# A nanobody against ATP synthase subunit delta

The nanobody in this study covered a patch of ATP synthase subunit delta from Silvanigrellales made up of a helical face, a neighbouring loop and part of a strand. That surface offered nonpolar side chains, acidic groups and exposed backbone.

Target sequence: MKKFSGSLARRYGTALFECAVEASNKVDSSIFDNFVEISSALLVQCDKNMTSYFANPTLSFEEKIKLLDEILNKILMGSKISSEFREFLKIVIANHRFSELTSILKYFLAKADEYRGITRAKIVSAKKLEESSVTDFSDALHNVLNKKVLLETEIDESLRSGFIIKIGNTNVDASLRSRLLNLKESLS

Starting nanobody (VHH): QVQLVESGGGLVQAGGSLRLSCGASGTNLRLIAAGWYRQASGKQRELVASILSSGTTYYADSVKGRFTISRDNAKNTVYLQMNSLKPEDTAVYYCKAIVQFPSGVGEYWGQGTQVTVSS

Predicted structure:
Amino acid sequence: MKKFSGSLARRYGTALFECAVEASNKVDSSIFDNFVEISSALLVQCDKNMTSYFANPTLSFEEKIKLLDEILNKILMGSKISSEFREFLKIVIANHRFSELTSILKYFLAKADEYRGITRAKIVSAKKLEESSVTDFSDALHNVLNKKVLLETEIDESLRSGFIIKIGNTNVDASLRSRLLNLKESLS
Amino acid sequence: QVQLVESGGGLVQAGGSLRLSCGASGTNLRLIAAGWYRQASGKQRELVASILSSGTTYYADSVKGRFTISRDNAKNTVYLQMNSLKPEDTAVYYCKAIVQFPSGVGEYWGQGTQVTVSS
């Protein structure tokens, strides 16, 4: 088992994920998407200044929650915040874990990708790929992986064979590796 | 690098309409949230409207019923349809977006587009 500084991130991120699934089933299916949107936006805002602010012992819990609400309102550009997500964040603050928030949210988003059948991939190529080729490759990867693929491209001019494919966190079995080689040849 | 490019501003008479566009340049990105802010001369920048990837929208009270925000996910573009324009709507309009990449998340602002509503 891989050990993270994120064992707290795993526990809190799993709790957030379960909360998102439960709320989505119980109240409104769009709530899961709302959790993803909030988490993504918070990652943009969760810097050292913000973390230091919530760690400040001169601020009361009530003052911290008021600031939290102002931040949430700004990062979602006025859109309504799921009360379940907000209550989760209050627990993180109350337990003095706000410094772990970035890790918690990254863990949650990884689980959310898994849940929604999303995988991330990178193509490293000798030349810039045309946008139509990137789209075709994304569609082909989707068909091979049976997952929605978020593709990133990178240029490495030292390559002679055209491109290298990197997928997710590299847990690729032999069957998947064979399919990717066939895909690579069909695109060349 | 992501750039947000606004277009569609200009001069229009009161009661008229304009449609603003904000496109995110680049591939392999997804707009999680996007919105429009405006800044009138001598005033602070204020939120006008926003839309999340889920389709959830927000409108400031001053524009409800007159402005409509929408998005085209295939083009990573957000639109602001502004109807029944008033002189009070005169401002520089800025696009803001929260953008998801395979490697992470970023926040970006456009350079702004002038909207002028003559009485």

All structures, and all verdicts on whether binding rose, fell or held, were computed rather than measured. Numbering runs sequentially along each chain and follows no antibody scheme.

At the start, the binder's L47, S50 and K96 surrounded target M77 in the loop, while S53 and S54 of CDR2 hydrogen-bonded to target E37 on the helix. CDR1 and CDR3 each reached both helix and strand. Every variant was made by replacing binder residues in the incumbent, the best design up to that point.

## The loop around M77 and the interface rim

Variant 1 combined T27N in CDR1, Y58R in CDR2 and F101V in CDR3, and it ranked worse than the start. The original residues had rested against target E131, leaned on target G78 and made a backbone hydrogen bond to target R120, respectively. The variant could not be placed reliably on the target, so the cause stayed unknown and the starting design was kept.

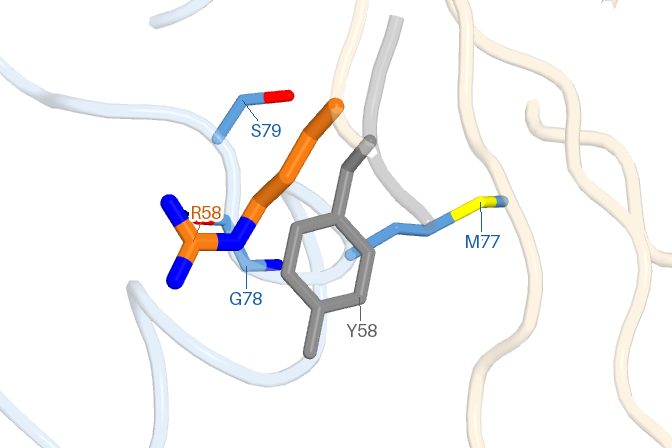
Y58R beside target M77, G78 and S79, with the old side chain in gray, the new one in orange and target residues in blue. Each close-up shows one of several predicted models, with close polar atoms joined by dashes; the text follows the consensus of the predictions, so the two can differ.

Variant 2 carried R30Y and A34M in CDR1 with Y58H in CDR2, and predicted binding was far stronger. Tyrosine at 30 removed a positive charge from beside target R116, plausibly relieving repulsion. H58 still lay against target G78 and added a hydrogen bond to its backbone, while M34, like the alanine, only grazed target M77. Binder L52 and Q100 also gained contact with target L76 and R120, respectively. No single replacement could be credited, and all three entered the new incumbent.

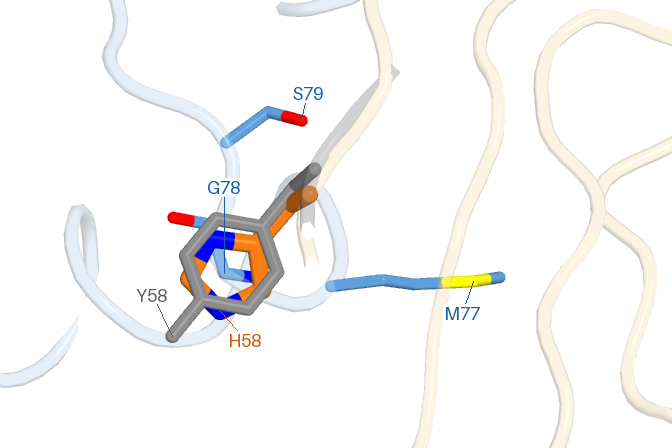
Y58H beside target M77, G78 and S79.

## The helical face from E37 to Q45

Variant 3, with I98L and Q100K in CDR3, was predicted to weaken binding. Leucine kept the isoleucine's contact with target A41 but lost M77. Q100 had lain against target R120 and L150, whereas lysine formed a salt bridge with target D113 and sat close to the positive R120. That repulsion, along with lost contacts to target L76, L151 and V44, may have outweighed the salt bridge. Variant 2 remained the incumbent.

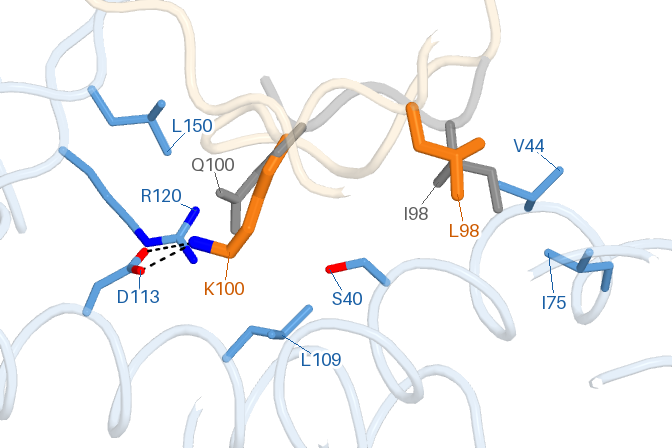
Q100K and I98L with target residues including V44, D113, R120 and L150.

Variant 4 introduced Y30V and I32R in CDR1 and S50G in CDR2, and computed binding went down sharply. Y30 had hardly reached target R116, but I32 had covered target E37 and S40, and S50 had hydrogen-bonded to the backbone of target M77. No dependable pose emerged. Losing the nonpolar isoleucine or the serine hydroxyl was a plausible cause, and the variant was dropped.

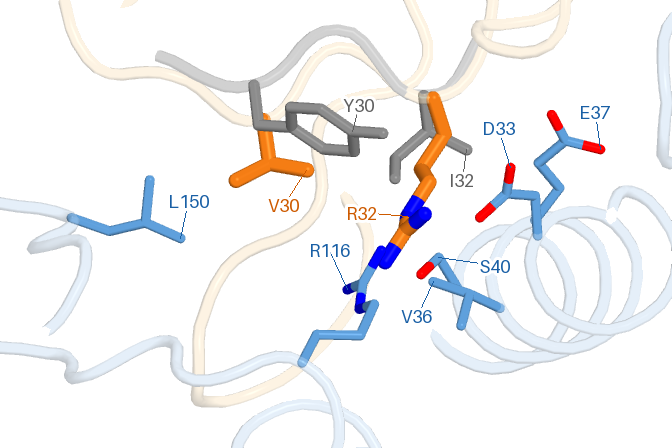
I32R and Y30V, overlaid on the earlier design's pose, near target E37, S40 and R116.

Variant 5 paired S54E in CDR2 with V105I in CDR3 and ranked far worse. S54 had hydrogen-bonded to target E37 through both backbone and side chain, and V105 had nestled against target S40, L43 and V44. The new arrangement was uncertain, but glutamate would be expected to repel E37 and could not replace serine as a donor. Neither replacement was kept.

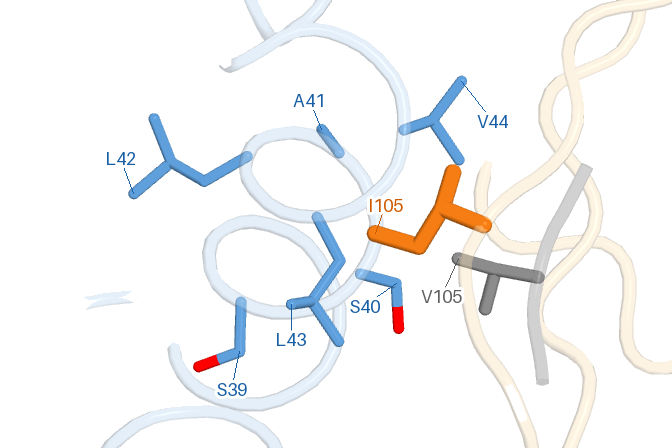
V105I, overlaid on the earlier design's pose, near target S40, L43 and V44.

In variant 6, T27I and A33R in CDR1 accompanied S103Y in CDR3, and predicted affinity decreased greatly. T27 had contacted target E131, A33 had sat at the edge of target M77, and S103 had hydrogen-bonded to target E152. All three side chains grew, so crowding was possible, but there was no trustworthy complex in which to check. The incumbent stood.

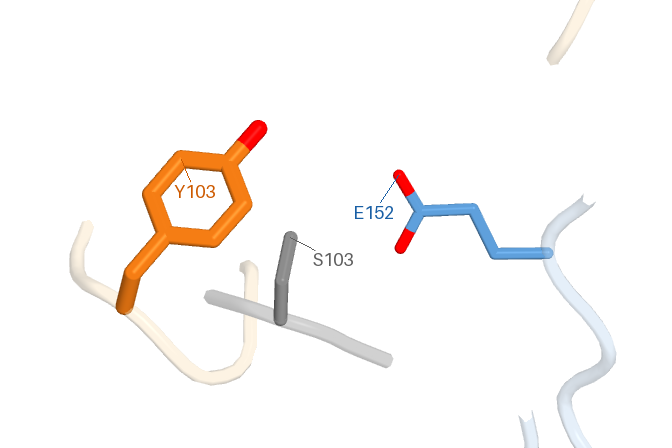
S103Y, overlaid on the earlier design's pose, beside target E152.

Variant 7 brought together S54R and T57I in CDR2 and V105F in CDR3, and predicted binding was far weaker. T57 had only skimmed target S79, so the other two sites were likelier culprits, although the pose was unresolved. Arginine removed the hydroxyl that bonded to target E37, and phenylalanine may have been too large for the valine's place beside target V44. A charge complementary to E37 did not rescue this combination, which was discarded.

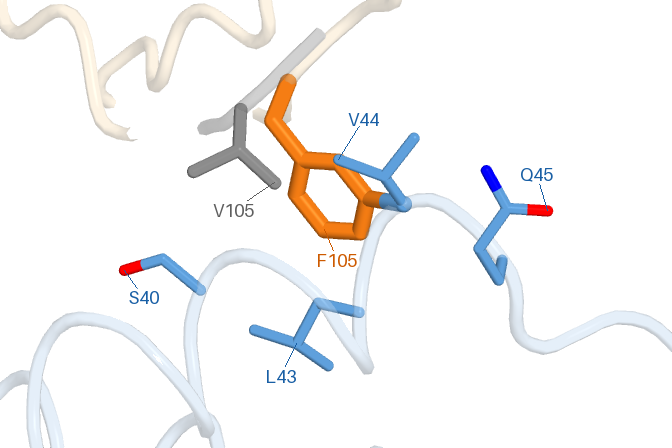
V105F near target S40, L43, V44 and Q45.

Variant 8, with N28Q and M34Y in CDR1 and I98K in CDR3, also ranked far worse. N28 had touched target L151, M34 had brushed target M77, and I98 had spanned target A41 and M77. Placing a charged lysine against those nonpolar groups could be costly, though no reliable pose was available to support that inference. Variant 2 stayed in place.

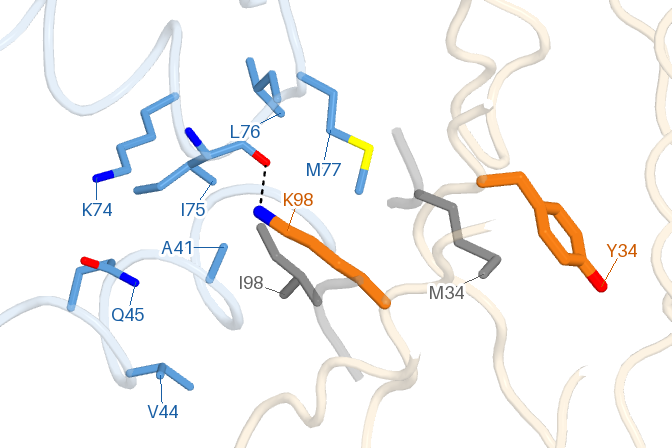
I98K and M34Y with target residues including A41, V44, Q45 and M77.

## The CDR3 tip and the strand

Variant 9 changed CDR3 with P102E and V105I, and computed binding went down. Proline had fitted against target R120, A121 and L150 through E152, whereas glutamate merely grazed target V44. The binder shifted, and I105 met target V44 and Q45 in place of the valine's S40, L43 and V44. Binder H58 and Q100 gained contacts, but I32 left target E37 and S40, and framework L47 left target M77. The proline may have helped set the orientation of the whole binder, and it was retained along with V105.

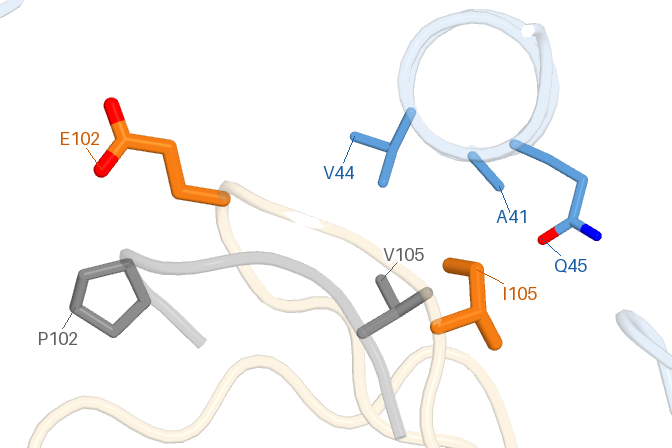
V105I and P102E near target A41, V44 and Q45, with the earlier binder overlaid on the variant's pose.

Variant 10 combined S54D and T57S in CDR2 with P102I in CDR3 and was predicted to weaken binding severely. It put a negative charge at the position facing target E37 and removed the rigid proline beside the strand, while T57 had little contact to lose. No convincing pose was found, and the variant was set aside. Glutamate, arginine and aspartate at 54 had now all accompanied large losses, suggesting a need for serine, although none was tested alone.

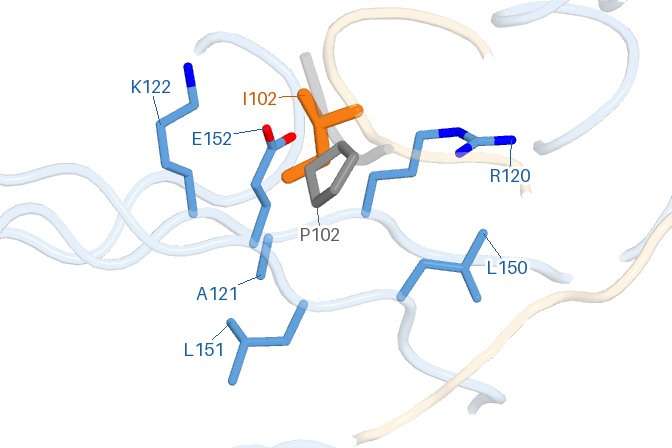
P102I with target residues including R120, A121, L150, L151 and E152.

Variant 11 carried N28K in CDR1 with A97F and G104N in CDR3, and predicted affinity was essentially unchanged. Position 28 traded its contact with target L151 for a glancing approach to target D139. A97 and G104 had scarcely met the target, and their successors made no consistent contact, which may explain the tolerance. Variant 2 was retained.

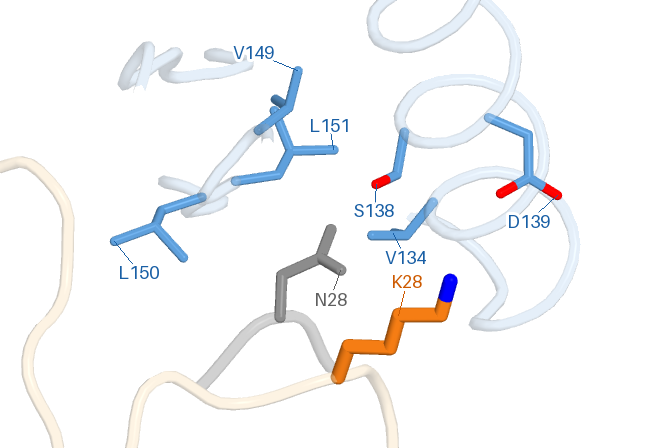
N28K with target residues including V134, D139 and L151.

## Between the loop and the helix

With S50R in CDR2 and F101L in CDR3, variant 12 ranked far worse and was rejected. S50 had sat against target M77 and bonded to its backbone. F101 had bonded to target R120 through its own backbone, which leucine could in principle also do. The complex could not be modelled with confidence, but the losses with both glycine and arginine suggested that position 50 suited a small hydrogen-bonding side chain.

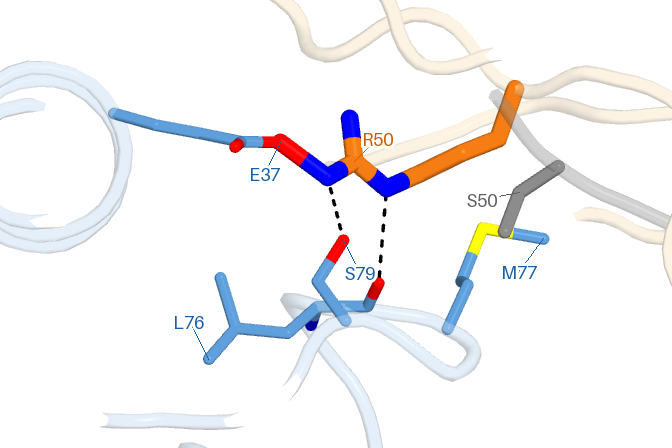
S50R near target E37, L76, M77 and S79.

Variant 13 joined A33V in CDR1 to I98L and V105G in CDR3, and computed binding went up. Valine lay against the nonpolar target L76 and M77, where alanine had hardly reached. L98 kept target A41 and exchanged M77 for Q45, while G105 gave up most of the valine's contact with the helix.

Binder Y30, I32 and Q100 gained contacts with target S40, A41 and V44, respectively. Meanwhile, binder Q100 and F101 released target R120, and binder L52 left target L76. Removing bulk at 105 may have let other residues settle onto the helix, though the replacements were not separated. This variant became the incumbent.

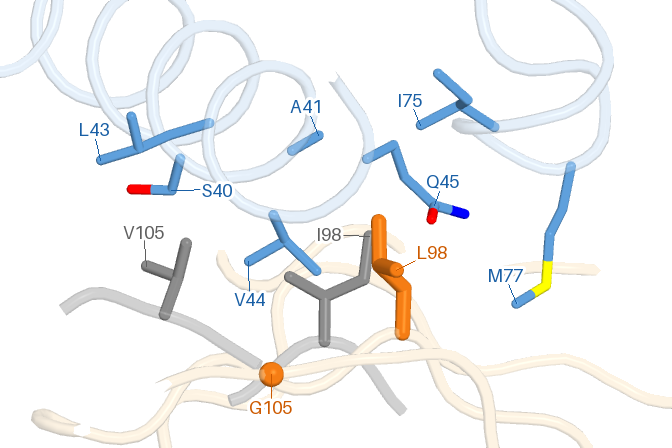
I98L and V105G with target residues including S40, A41, V44, Q45 and M77.

## The outer reaches of CDR1 and CDR3

Variant 14 introduced G26Y and T27P in CDR1 and G104D in CDR3, and it ranked about level with the incumbent. Where glycine had just brushed target E131, Y26 hydrogen-bonded to the backbone and side chain of target T153. CDR3 gained contacts with target E152, R120 and K122, although D104 itself remained peripheral. However, P27 lost the threonine's contact with target E131, and binder N28 lost its hydrogen bond to target L151. Gains and losses apparently cancelled, and variant 13 was kept.

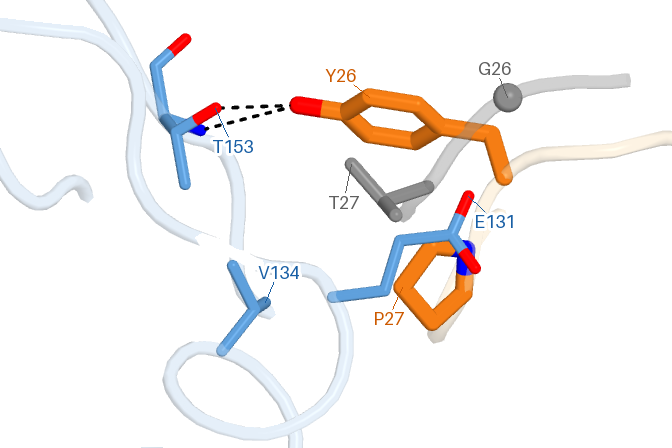
G26Y and T27P near target E131, V134 and T153.

Variant 15 made the CDR3 replacements Q100K and S103T, and predicted affinity increased. Lysine kept the glutamine's packing against target S40 and V44 but lost its hydrogen bond to S40. Position 103 went from a faint touch on target E152 to no stable contact. These contacts did not explain the gain. Unlike in variant 3, however, K100 showed no close approach to target R120, which may be why it was acceptable here. Both replacements were carried forward.

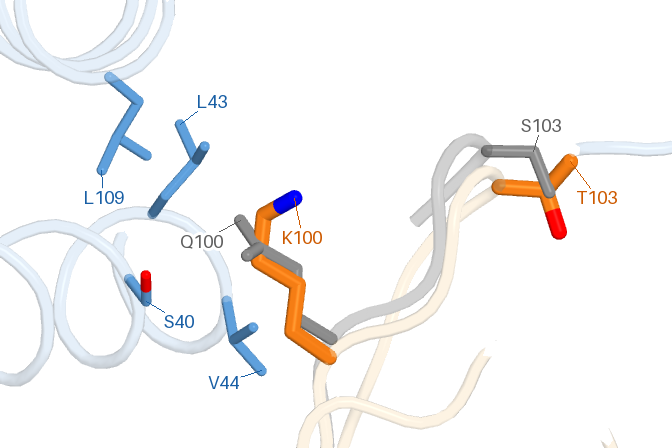
Q100K and S103T with target S40, L43, V44 and L109.

## The interface as a whole

Variant 15 was the best design overall, with predicted binding far stronger than the start and a confidently modelled interface. It carried R30Y, A33V, A34M, Y58H, I98L, Q100K, S103T and V105G.

Final sequence: QVQLVESGGGLVQAGGSLRLSCGASGTNLYLIVMGWYRQASGKQRELVASILSSGTTHYADSVKGRFTISRDNAKNTVYLQMNSLKPEDTAVYYCKALVKFPTGGGEYWGQGTQVTVSS

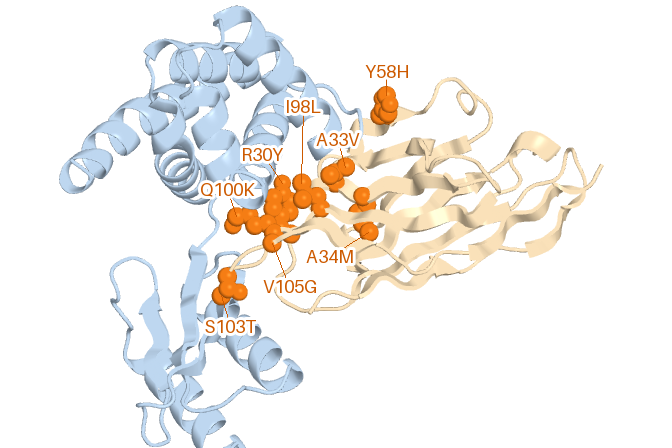
The final complex, with the target in pale blue, the binder in pale orange and side chains that differ from the start as orange spheres.

The predictions favored a binder that held both the target loop and the adjacent helix. Around target L76 to G78, that meant packing from binder V33, L47 and K96, with S50 and H58 hydrogen-bonding to exposed backbone. At target E37, it meant small hydroxyl side chains at binder 53 and 54, flanked by nonpolar I32 and L52. Further along the helix, the favored design used an aliphatic residue at 98, the long lysine chain at 100, glycine at 105 and a hydrogen bond from E107 to target Q45. Binder P102 and the more tolerant N28 met the strand.

Because replacements always came in groups, the cautions are inferences. The predictions argued against replacing binder S50, S54 or P102, enlarging position 105, putting charges at the nonpolar positions 32, 33 and 98, or placing positive side chains beside target R116 or R120.